Side-chain substitutions in a minibinder against a Gracilibacillus competence protein

The target is a competence protein from Gracilibacillus, or possibly one domain of it. The binding site combines a helical stretch near the C-terminus with neighboring helix, strand and loop residues, and mixes nonpolar and charged side chains. All structures and binding outcomes here are computed predictions, not assay measurements.

Target sequence: MRNNYRITPDTMAIFPLYDAMYQSSILEYDQIISSEERPIDIIQENCLHYGSSYHGRKVAVQHHLEFRQKIPVPIQPTQNIYTFPTQSTTSFDCIWLFFHAIKYIENKEQQSTITFINGQTVNMETSYYTIQKQYNRTGMVKVLMEQLM

Starting binder sequence: HDDEERERRIEPAFENFVRAQARYVEAFTEFTEAEKAGRRVSREEKRRVRRRLRIKNADLIEAGEEFLKALQ

Co-folded model of the target and the binder:
């Protein structure tokens, strides 16, 4: 039985891998972890771990903020853990980014560059406007969740 | 008339929300650095950055509330 990856305040991003053994590369503040779980499976299991289903969380967000696609997900509001997908959650290229871990997003030479709070950077194929929009939407989810607490 | 007035309220509220996010991120970065530094940072400094973070978080929530109200 393999251990499920636990999302914590150190989690910064979850990248899909195209590998038979490892399905995710997880960027943490101090390390990189490989997981046999797919990114969406990590998200779904951690939603359950923290108290409710992924689907229920998505529906609650949609109810309050009228988002239709790429819904940001509160994982554990009491630990300030919120995540958003970079594209369709069924896409093999979907990356999950964590709101607390992003320092800035830049549009450099028509490429999105994300700088995380530990100073590391990644270049994204997803457009700057999409990443910035998703980030702002996740901030709204944080506002909503803190009002409800 | 009403649509134009609503848009005039929405844009400043959104800009303020985005600015509050940036200030919050700045405070959160300082907080995270202090926590990761452990004993290399004094308890007094850790208390100061935690207080600043609470203030910036409250500012963000207030700005977010105003933006959500403007959308309605």
């Amino acid at each position: 039985m393999r251990n499920n990856y636990r999302i914590t305040p150190d989690t910064m991003a979850i990248f899909p891998l195209y590998d038979a053994m490892y399905q995710s590369s997880i960027l943490e503040y101090d390390q990189i972890i490989s997981s046999e779980e797919r990114p969406i499976d990590i998200i779904q299991e951690n939603c359950l771990h923290y108290g409710s289903s992924y689907h229920g969380r998505k529906v609650a967000v949609q109810h309050h903020l009228e988002f239709r696609q790429k819904i940001p997900v509160p994982i554990q509001p009491t630990q300030n853990i919120y995540t958003f997908p970079t594209q369709s959650t069924t896409s093999f290229d979907c990356i999950w980014l964590f709101f607390h871990a992003i320092k800035y997003i830049e549009n450099k030479e028509q490429q999105s560059t994300i700088t995380f709070i530990n100073g590391q950077t990644v270049n994204m194929e997803t457009s700057y406007y999409t990443i910035q929009k998703q980030y702002n939407r996740t901030g709204m989810v944080k506002v909503l969740m803190e009002q409800l607490m | 008339h009403d649509d134009e007035e609503r848009e005039r309220r929405i844009e400043p509220a959104f800009e303020n929300f985005v600015r509050a996010q940036a200030r919050y991120v700045e405070a959160f970065t300082e907080f995270t650095e202090a926590e990761k530094a452990g004993r290399r940072v004094s308890r007094e400094e850790k208390r100061r950055v935690r207080r600043r973070l609470r203030i910036k978080n409250a500012d963000l929530i207030e700005a977010g509330e105003e933006f959500l109200k403007a959308l309605q």

The 72-residue binder meets the target with two helices. Positions 14 to 36 belong to the first, and positions 57 to 71 to the second. Each round makes substitutions in the reference, meaning the best binder so far, which is initially the starting design.

Round 1 tests T29->D + L68->M. T29 rests against target K103, while L68 grazes target L65, M140, V143 and Q147. For this variant, predicted affinity declines sharply. No reliable bound structure emerges, so contacts cannot show which substitution is responsible.

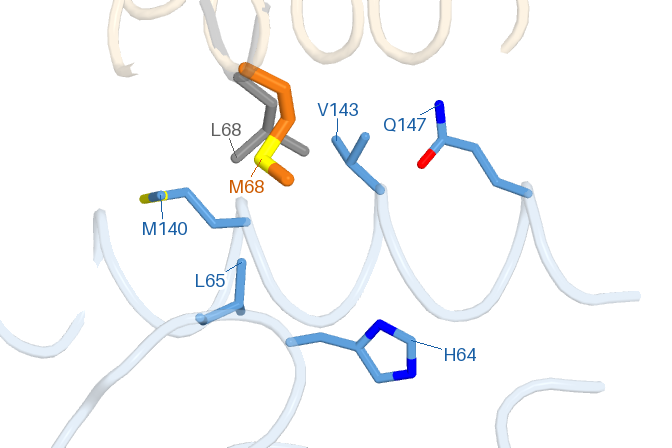
L68->M is overlaid on the reference pose, with the old side chain gray, the new one orange, and target H64, L65, M140, V143 and Q147 blue. Throughout, dashed lines are the polar contacts of just the one model drawn; some don't hold up in repeat predictions, and the text doesn't count them.

Round 2 tests Q21->Y + L71->M. Q21 hydrogen-bonds to target N136, and L71 just reaches target M140. Set against the reference, the variant is predicted to be a much weaker binder. Its placement is uncertain. A bulky ring may fit poorly where glutamine makes its bond, although the methionine could also contribute.

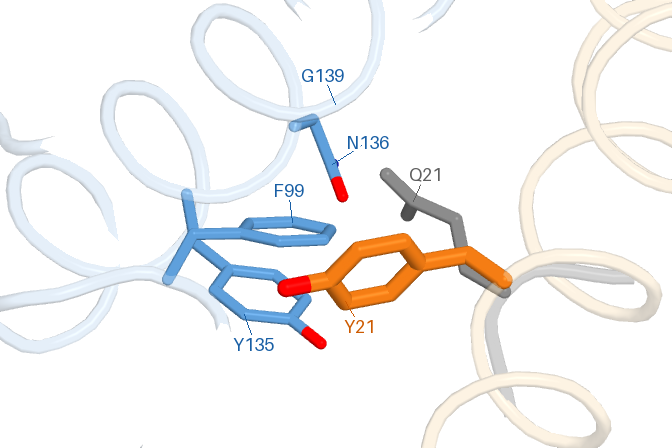
Q21->Y is overlaid on the reference pose beside target F99, Y135, N136 and G139.

Round 3 tests V18->L + F28->K. V18 brushes target N136, and F28 lies against target H100. The variant is expected to bind far less avidly than the reference. It has no dependable modelled position, but replacing an interface ring with a flexible, charged chain is a plausible cost.

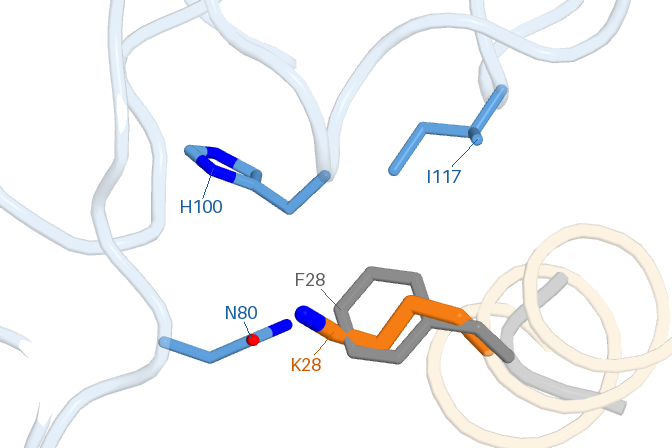
F28->K is overlaid on the reference pose beside target N80, H100 and I117.

Round 4 tests F28->H + K36->H. F28 contacts target H100, while K36 forms salt bridges with target D10 and D30 and leans on target Y29. The prediction is better binding, and the variant becomes the reference. H28 keeps a ring against target H100 and adds a hydrogen bond to its backbone. H36 retains the contact with target Y29 but loses both salt bridges. The new backbone bond may explain the gain, though neither substitution is tested alone.

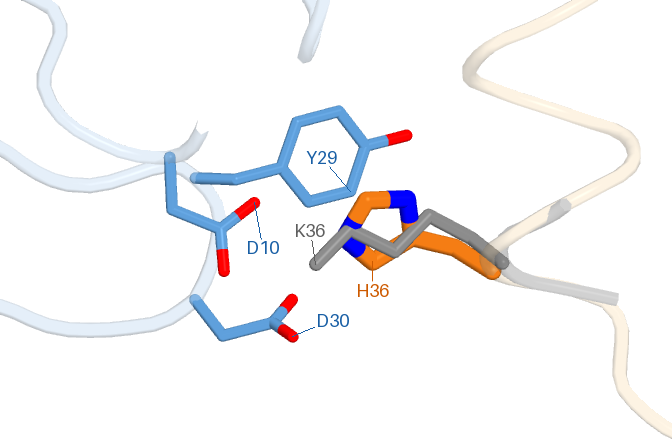
K36->H is shown with target D10, Y29 and D30.

Round 5 tests V25->L + E65->N. V25 sits against target K103, and E65 against target Q147. Computed affinity falls steeply. L25 now also reaches target I102, and N65 hydrogen-bonds to target Q147. These added contacts do not explain the loss, although the larger leucine may crowd the interface.

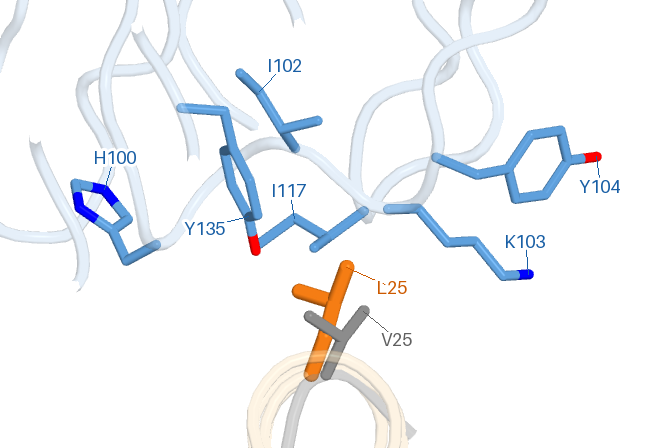
V25->L is shown with target H100, I102, K103, Y104, I117 and Y135.

Round 6 tests F14->L + T29->R. F14 contacts target N136, and T29 contacts target K103. Compared with the reference, the variant is modelled as a far weaker binder. L14 keeps only marginal contact with target N136, and R29 reaches target I117 but brings a positive charge near target K103. Repulsion and lost aromatic packing may outweigh new contacts from binder F17, Q21 and Y24 to target V143, Y135 and F99, respectively.

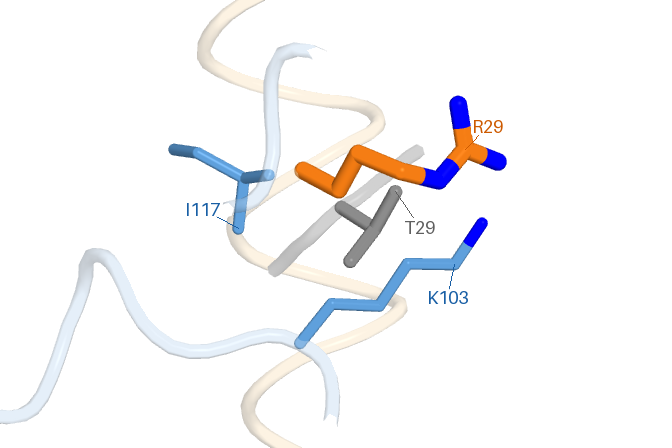
T29->R is shown with target K103 and I117.

Round 7 tests I61->E + E65->V. I61 lies against target V143 and E146, and E65 against target Q147. The variant is predicted to bind about as well as the reference, which is retained. Both new residues contact target Q147. E61 also hydrogen-bonds to it but sits near the like charge of target E146, and these effects may cancel.

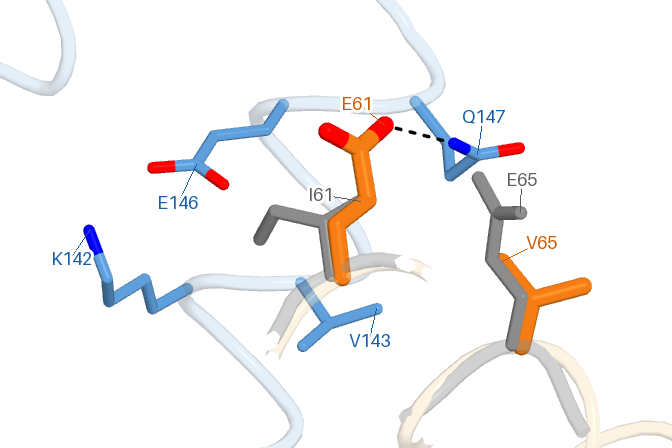
I61->E + E65->V is shown with target K142, V143, E146 and Q147.

Round 8 tests H36->K + N57->D. H36 rests on target Y29, and N57 hydrogen-bonds to target K142 and E146. The computed outcome is far worse. K36 restores the salt bridges to target D10 and D30, and binder Y24 gains contact with target F99. D57 forms a salt bridge with target K142 but loses the bond to target E146. That loss is a likely cause, since asparagine can both donate and accept hydrogen bonds, whereas charged aspartate only accepts.

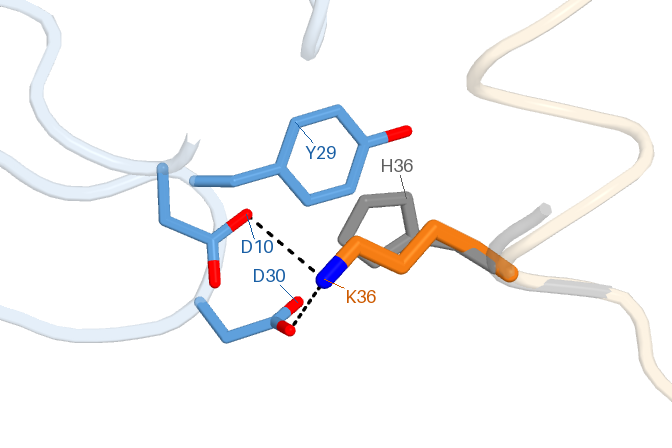
H36->K is shown with target D10, Y29 and D30.

Round 9 tests V25->A + L60->F. V25 contacts target K103, and L60 contacts target K142. Predicted affinity improves, and this variant becomes the reference, carrying H28 and H36 with it. F60 spreads across target F99, G139, K142 and V143, while A25 only skims target I102, K103 and Y135. Binder Q21 gains contact with target Y135, and binder Y24 with target F99. The phenyl ring probably fills space over the glycine, and alanine may let the first helix settle, but their contributions are not separated.

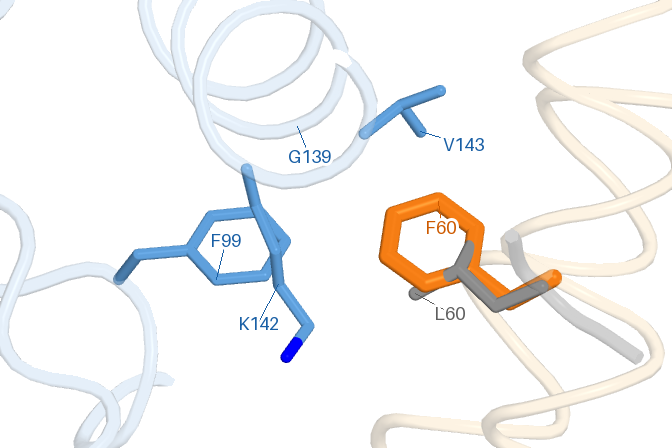
L60->F is shown with target F99, G139, K142 and V143.

Round 10 tests E65->K + L71->M. In this reference, E65 touches and hydrogen-bonds to target Q147, and L71 grazes target M140. The variant is modelled as an equivalent binder and is not adopted. K65 keeps the contact without the bond, and M71 remains peripheral, suggesting that this hydrogen bond contributes little.

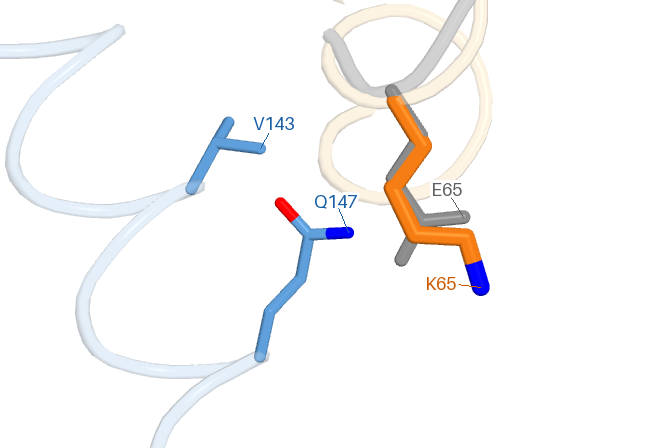
E65->K is shown with target V143 and Q147.

Round 11 tests E65->K + L68->F. E65 bonds to target Q147, and L68 lightly contacts target L65, M140, V143 and Q147. The variant is expected to bind about as avidly as the reference, which stands. K65 again loses the bond, while F68 settles against target L65, M140, V143 and L144. The added nonpolar contact brings no evident benefit.

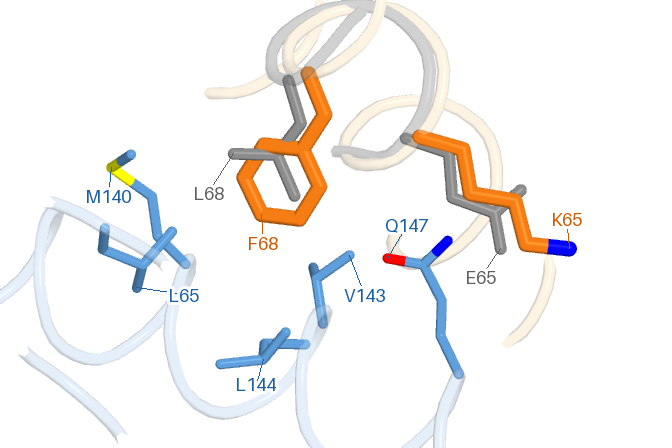
E65->K + L68->F is shown with target L65, M140, V143, L144 and Q147.

Round 12 tests Y24->E + T29->Y. Y24 hydrogen-bonds to target N80 and lies against target F99 and K142, while T29 contacts target K103 and I117. The prediction is worse binding. The new tyrosine at binder position 29 keeps both partners, but E24 trades the old ring's contacts for a salt bridge with target K142. Binder N57 loses both hydrogen bonds and binder F60 loses contact with target F99, although binder L68 engages target M140 and V143 more fully. Y24 may therefore help organize its neighbors at the interface.

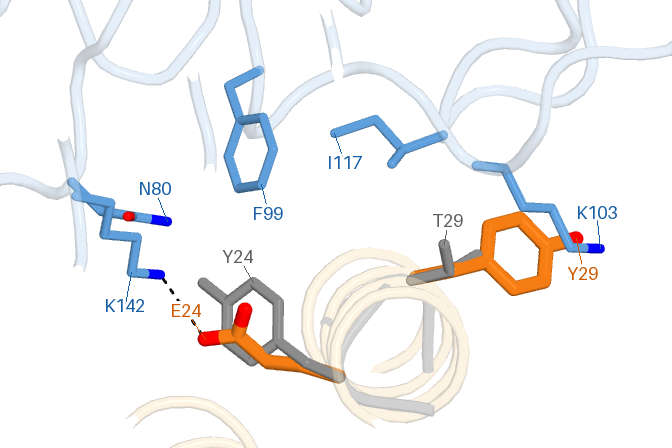
Y24->E + T29->Y is shown with target N80, F99, K103, I117 and K142.

Round 13 tests F17->M + F67->L. Both phenylalanines contact target M140, and F17 also covers target G139. Computed affinity holds steady, and the reference is kept. Both replacements still touch target M140, though M17 no longer covers the glycine. Binder F14 gains contact with target N136, and binder L68 with target V143. This patch appears to accept nonpolar side chains without rings.

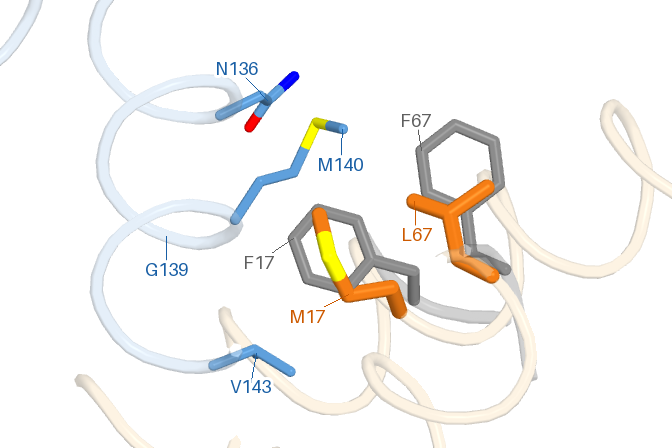
F17->M + F67->L is shown with target N136, G139, M140 and V143.

Round 14 tests H36->Y + E65->K. In this reference, H36 hydrogen-bonds to target D10 and rests on target Y29, while E65 bonds to target Q147. The variant is predicted to be an equivalent binder and is not carried forward. Y36 reproduces both histidine interactions, which probably explains the tolerance, and K65 still touches target Q147.

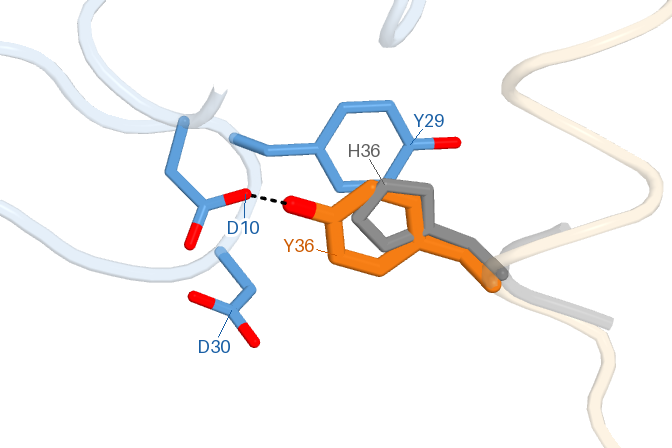
H36->Y is shown with target D10, Y29 and D30.

Round 15 tests E33->Q + H36->K. E33 brushes target Y29 and I117, and H36 engages target D10 and Y29. The variant is expected to bind about as well as the reference, which is unchanged. Q33 hydrogen-bonds to the backbone of target I117, and K36 forms salt bridges with target D10 and D30 while staying against target Y29. These polar interactions may only repay the cost of displacing water.

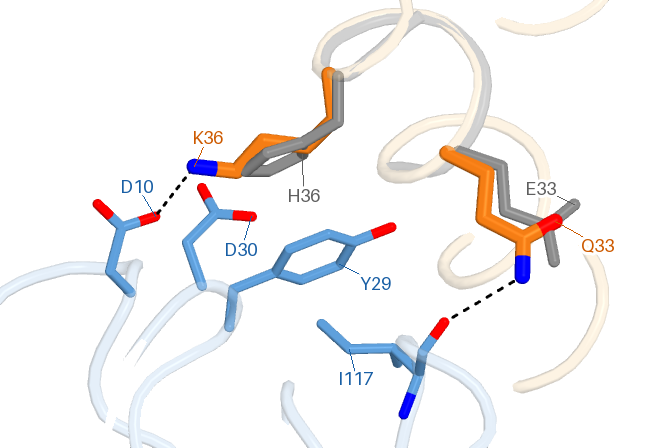
E33->Q + H36->K is shown with target D10, Y29, D30 and I117.

Round 16 tests F17->I + F60->R. F17 covers target G139 and M140, and F60 covers target F99, G139, K142 and V143. The predicted outcome is far worse, with no trustworthy bound arrangement. Arginine would put a positive charge on a largely nonpolar patch beside target K142, and the branched isoleucine may also fit poorly.

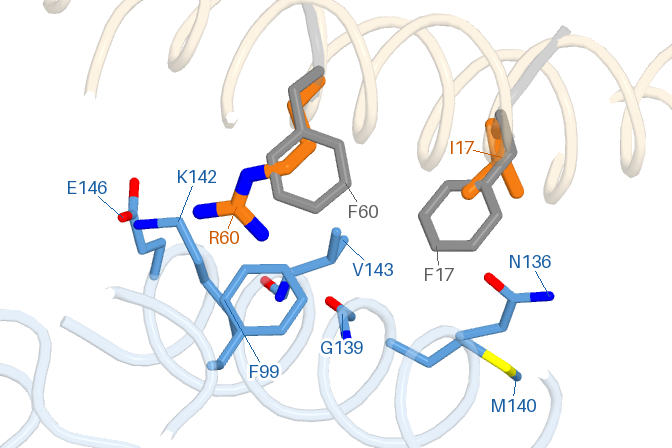
F17->I + F60->R is overlaid on the reference pose beside target F99, N136, G139, M140, K142, V143 and E146.

Round 17 tests H36->K + N57->Y. H36 engages target D10 and Y29, and N57 bonds to target K142 and E146. Modelled affinity drops greatly, and the binder cannot be placed with confidence. Tyrosine is probably too large to reproduce the paired hydrogen bonds of asparagine.

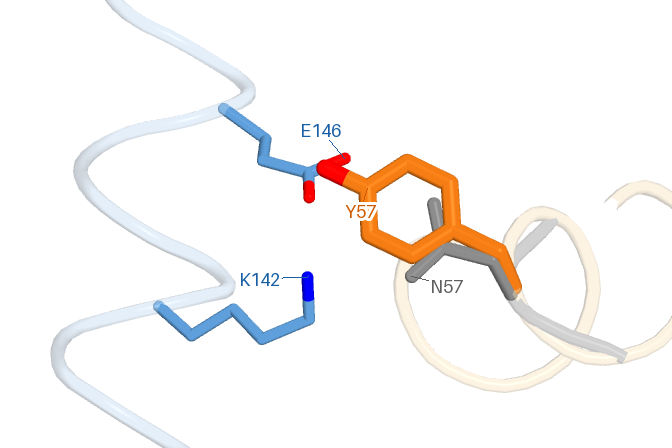
N57->Y is overlaid on the reference pose beside target K142 and E146.

Round 18 tests V18->L + F60->M. V18 just reaches target N136, and F60 spans target F99, G139, K142 and V143. The variant is computed to be an equivalent binder, so the reference stays. L18 makes fuller contact with target N136, M60 keeps the ring's partners except target V143, and binder T29 loses contact with target I117. A long nonpolar chain seems able to replace the ring, although L18 may offset a small loss.

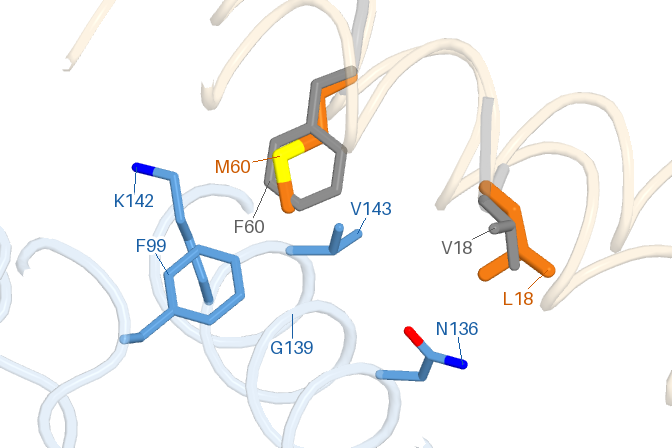
V18->L + F60->M is shown with target F99, N136, G139, K142 and V143.

Round 19 tests H36->K + E65->Q. H36 engages target D10 and Y29, and E65 bonds to target Q147. The variant is predicted to bind about as avidly as the reference and is not adopted. K36 again pairs with target D10 and D30 and rests on target Y29, while Q65 touches target Q147 without a hydrogen bond. Tolerance of lysine here and in round 15 points to position 57 as the source of the losses in rounds 8 and 17.

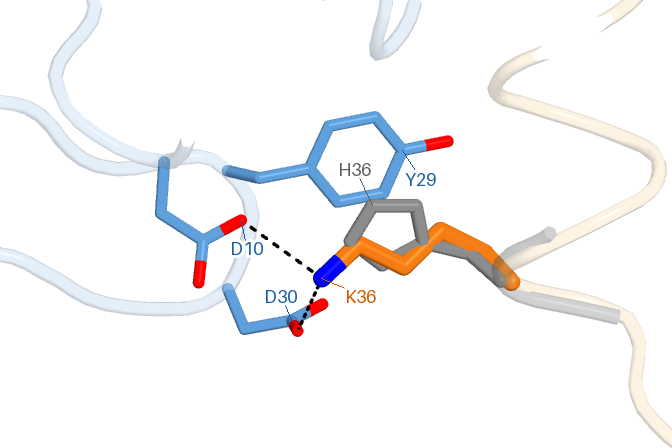
H36->K is shown beside target D10, Y29 and D30.

The best design overall is the round 9 variant, which differs from the start by V25->A + F28->H + K36->H + L60->F. It is predicted to bind far better than the starting design, and its interface is modelled with confidence.

Final binder sequence: HDDEERERRIEPAFENFVRAQARYAEAHTEFTEAEHAGRRVSREEKRRVRRRLRIKNADFIEAGEEFLKALQ

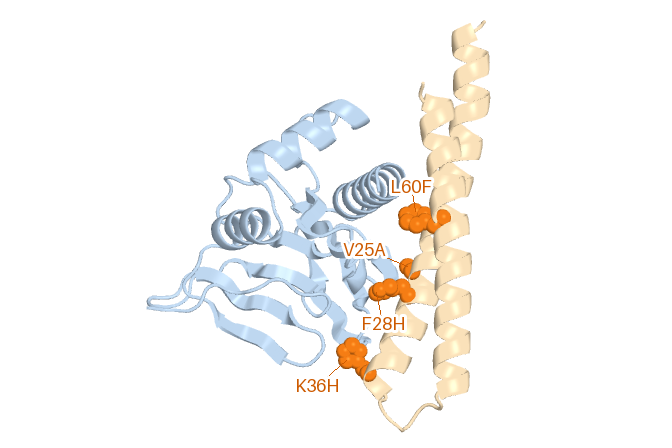
The final complex is shown with the target pale blue, the binder pale orange, and the side chains that differ from the start as orange spheres.

The predictions favor an interface built on binder positions 24, 28, 57 and 60, although every assignment is inferred from paired substitutions. Position 60 suits a large nonpolar side chain, phenylalanine or methionine, over target F99, G139 and K142. Position 57 suits asparagine, which bonds to both target K142 and E146. Position 24 suits tyrosine, reaching target N80, F99 and K142, and position 28 suits histidine, bonding to the backbone of target H100.

Around these, the predictions favor a small residue at binder position 25, glutamine at 21 facing target N136, and nonpolar side chains at 17 and 67 against target M140. Position 36 accepts histidine, tyrosine or lysine, and position 65 accepts glutamate, lysine, glutamine or valine. The choices to avoid, each associated with weaker predicted binding, are the charged residues tried at 24, 28, 29, 57 and 60, tyrosine at 21 or 57, and leucine at 25. No variant that adds a salt bridge is predicted to improve binding, so well-fitted packing and neutral hydrogen-bonding groups appear to suit this site best.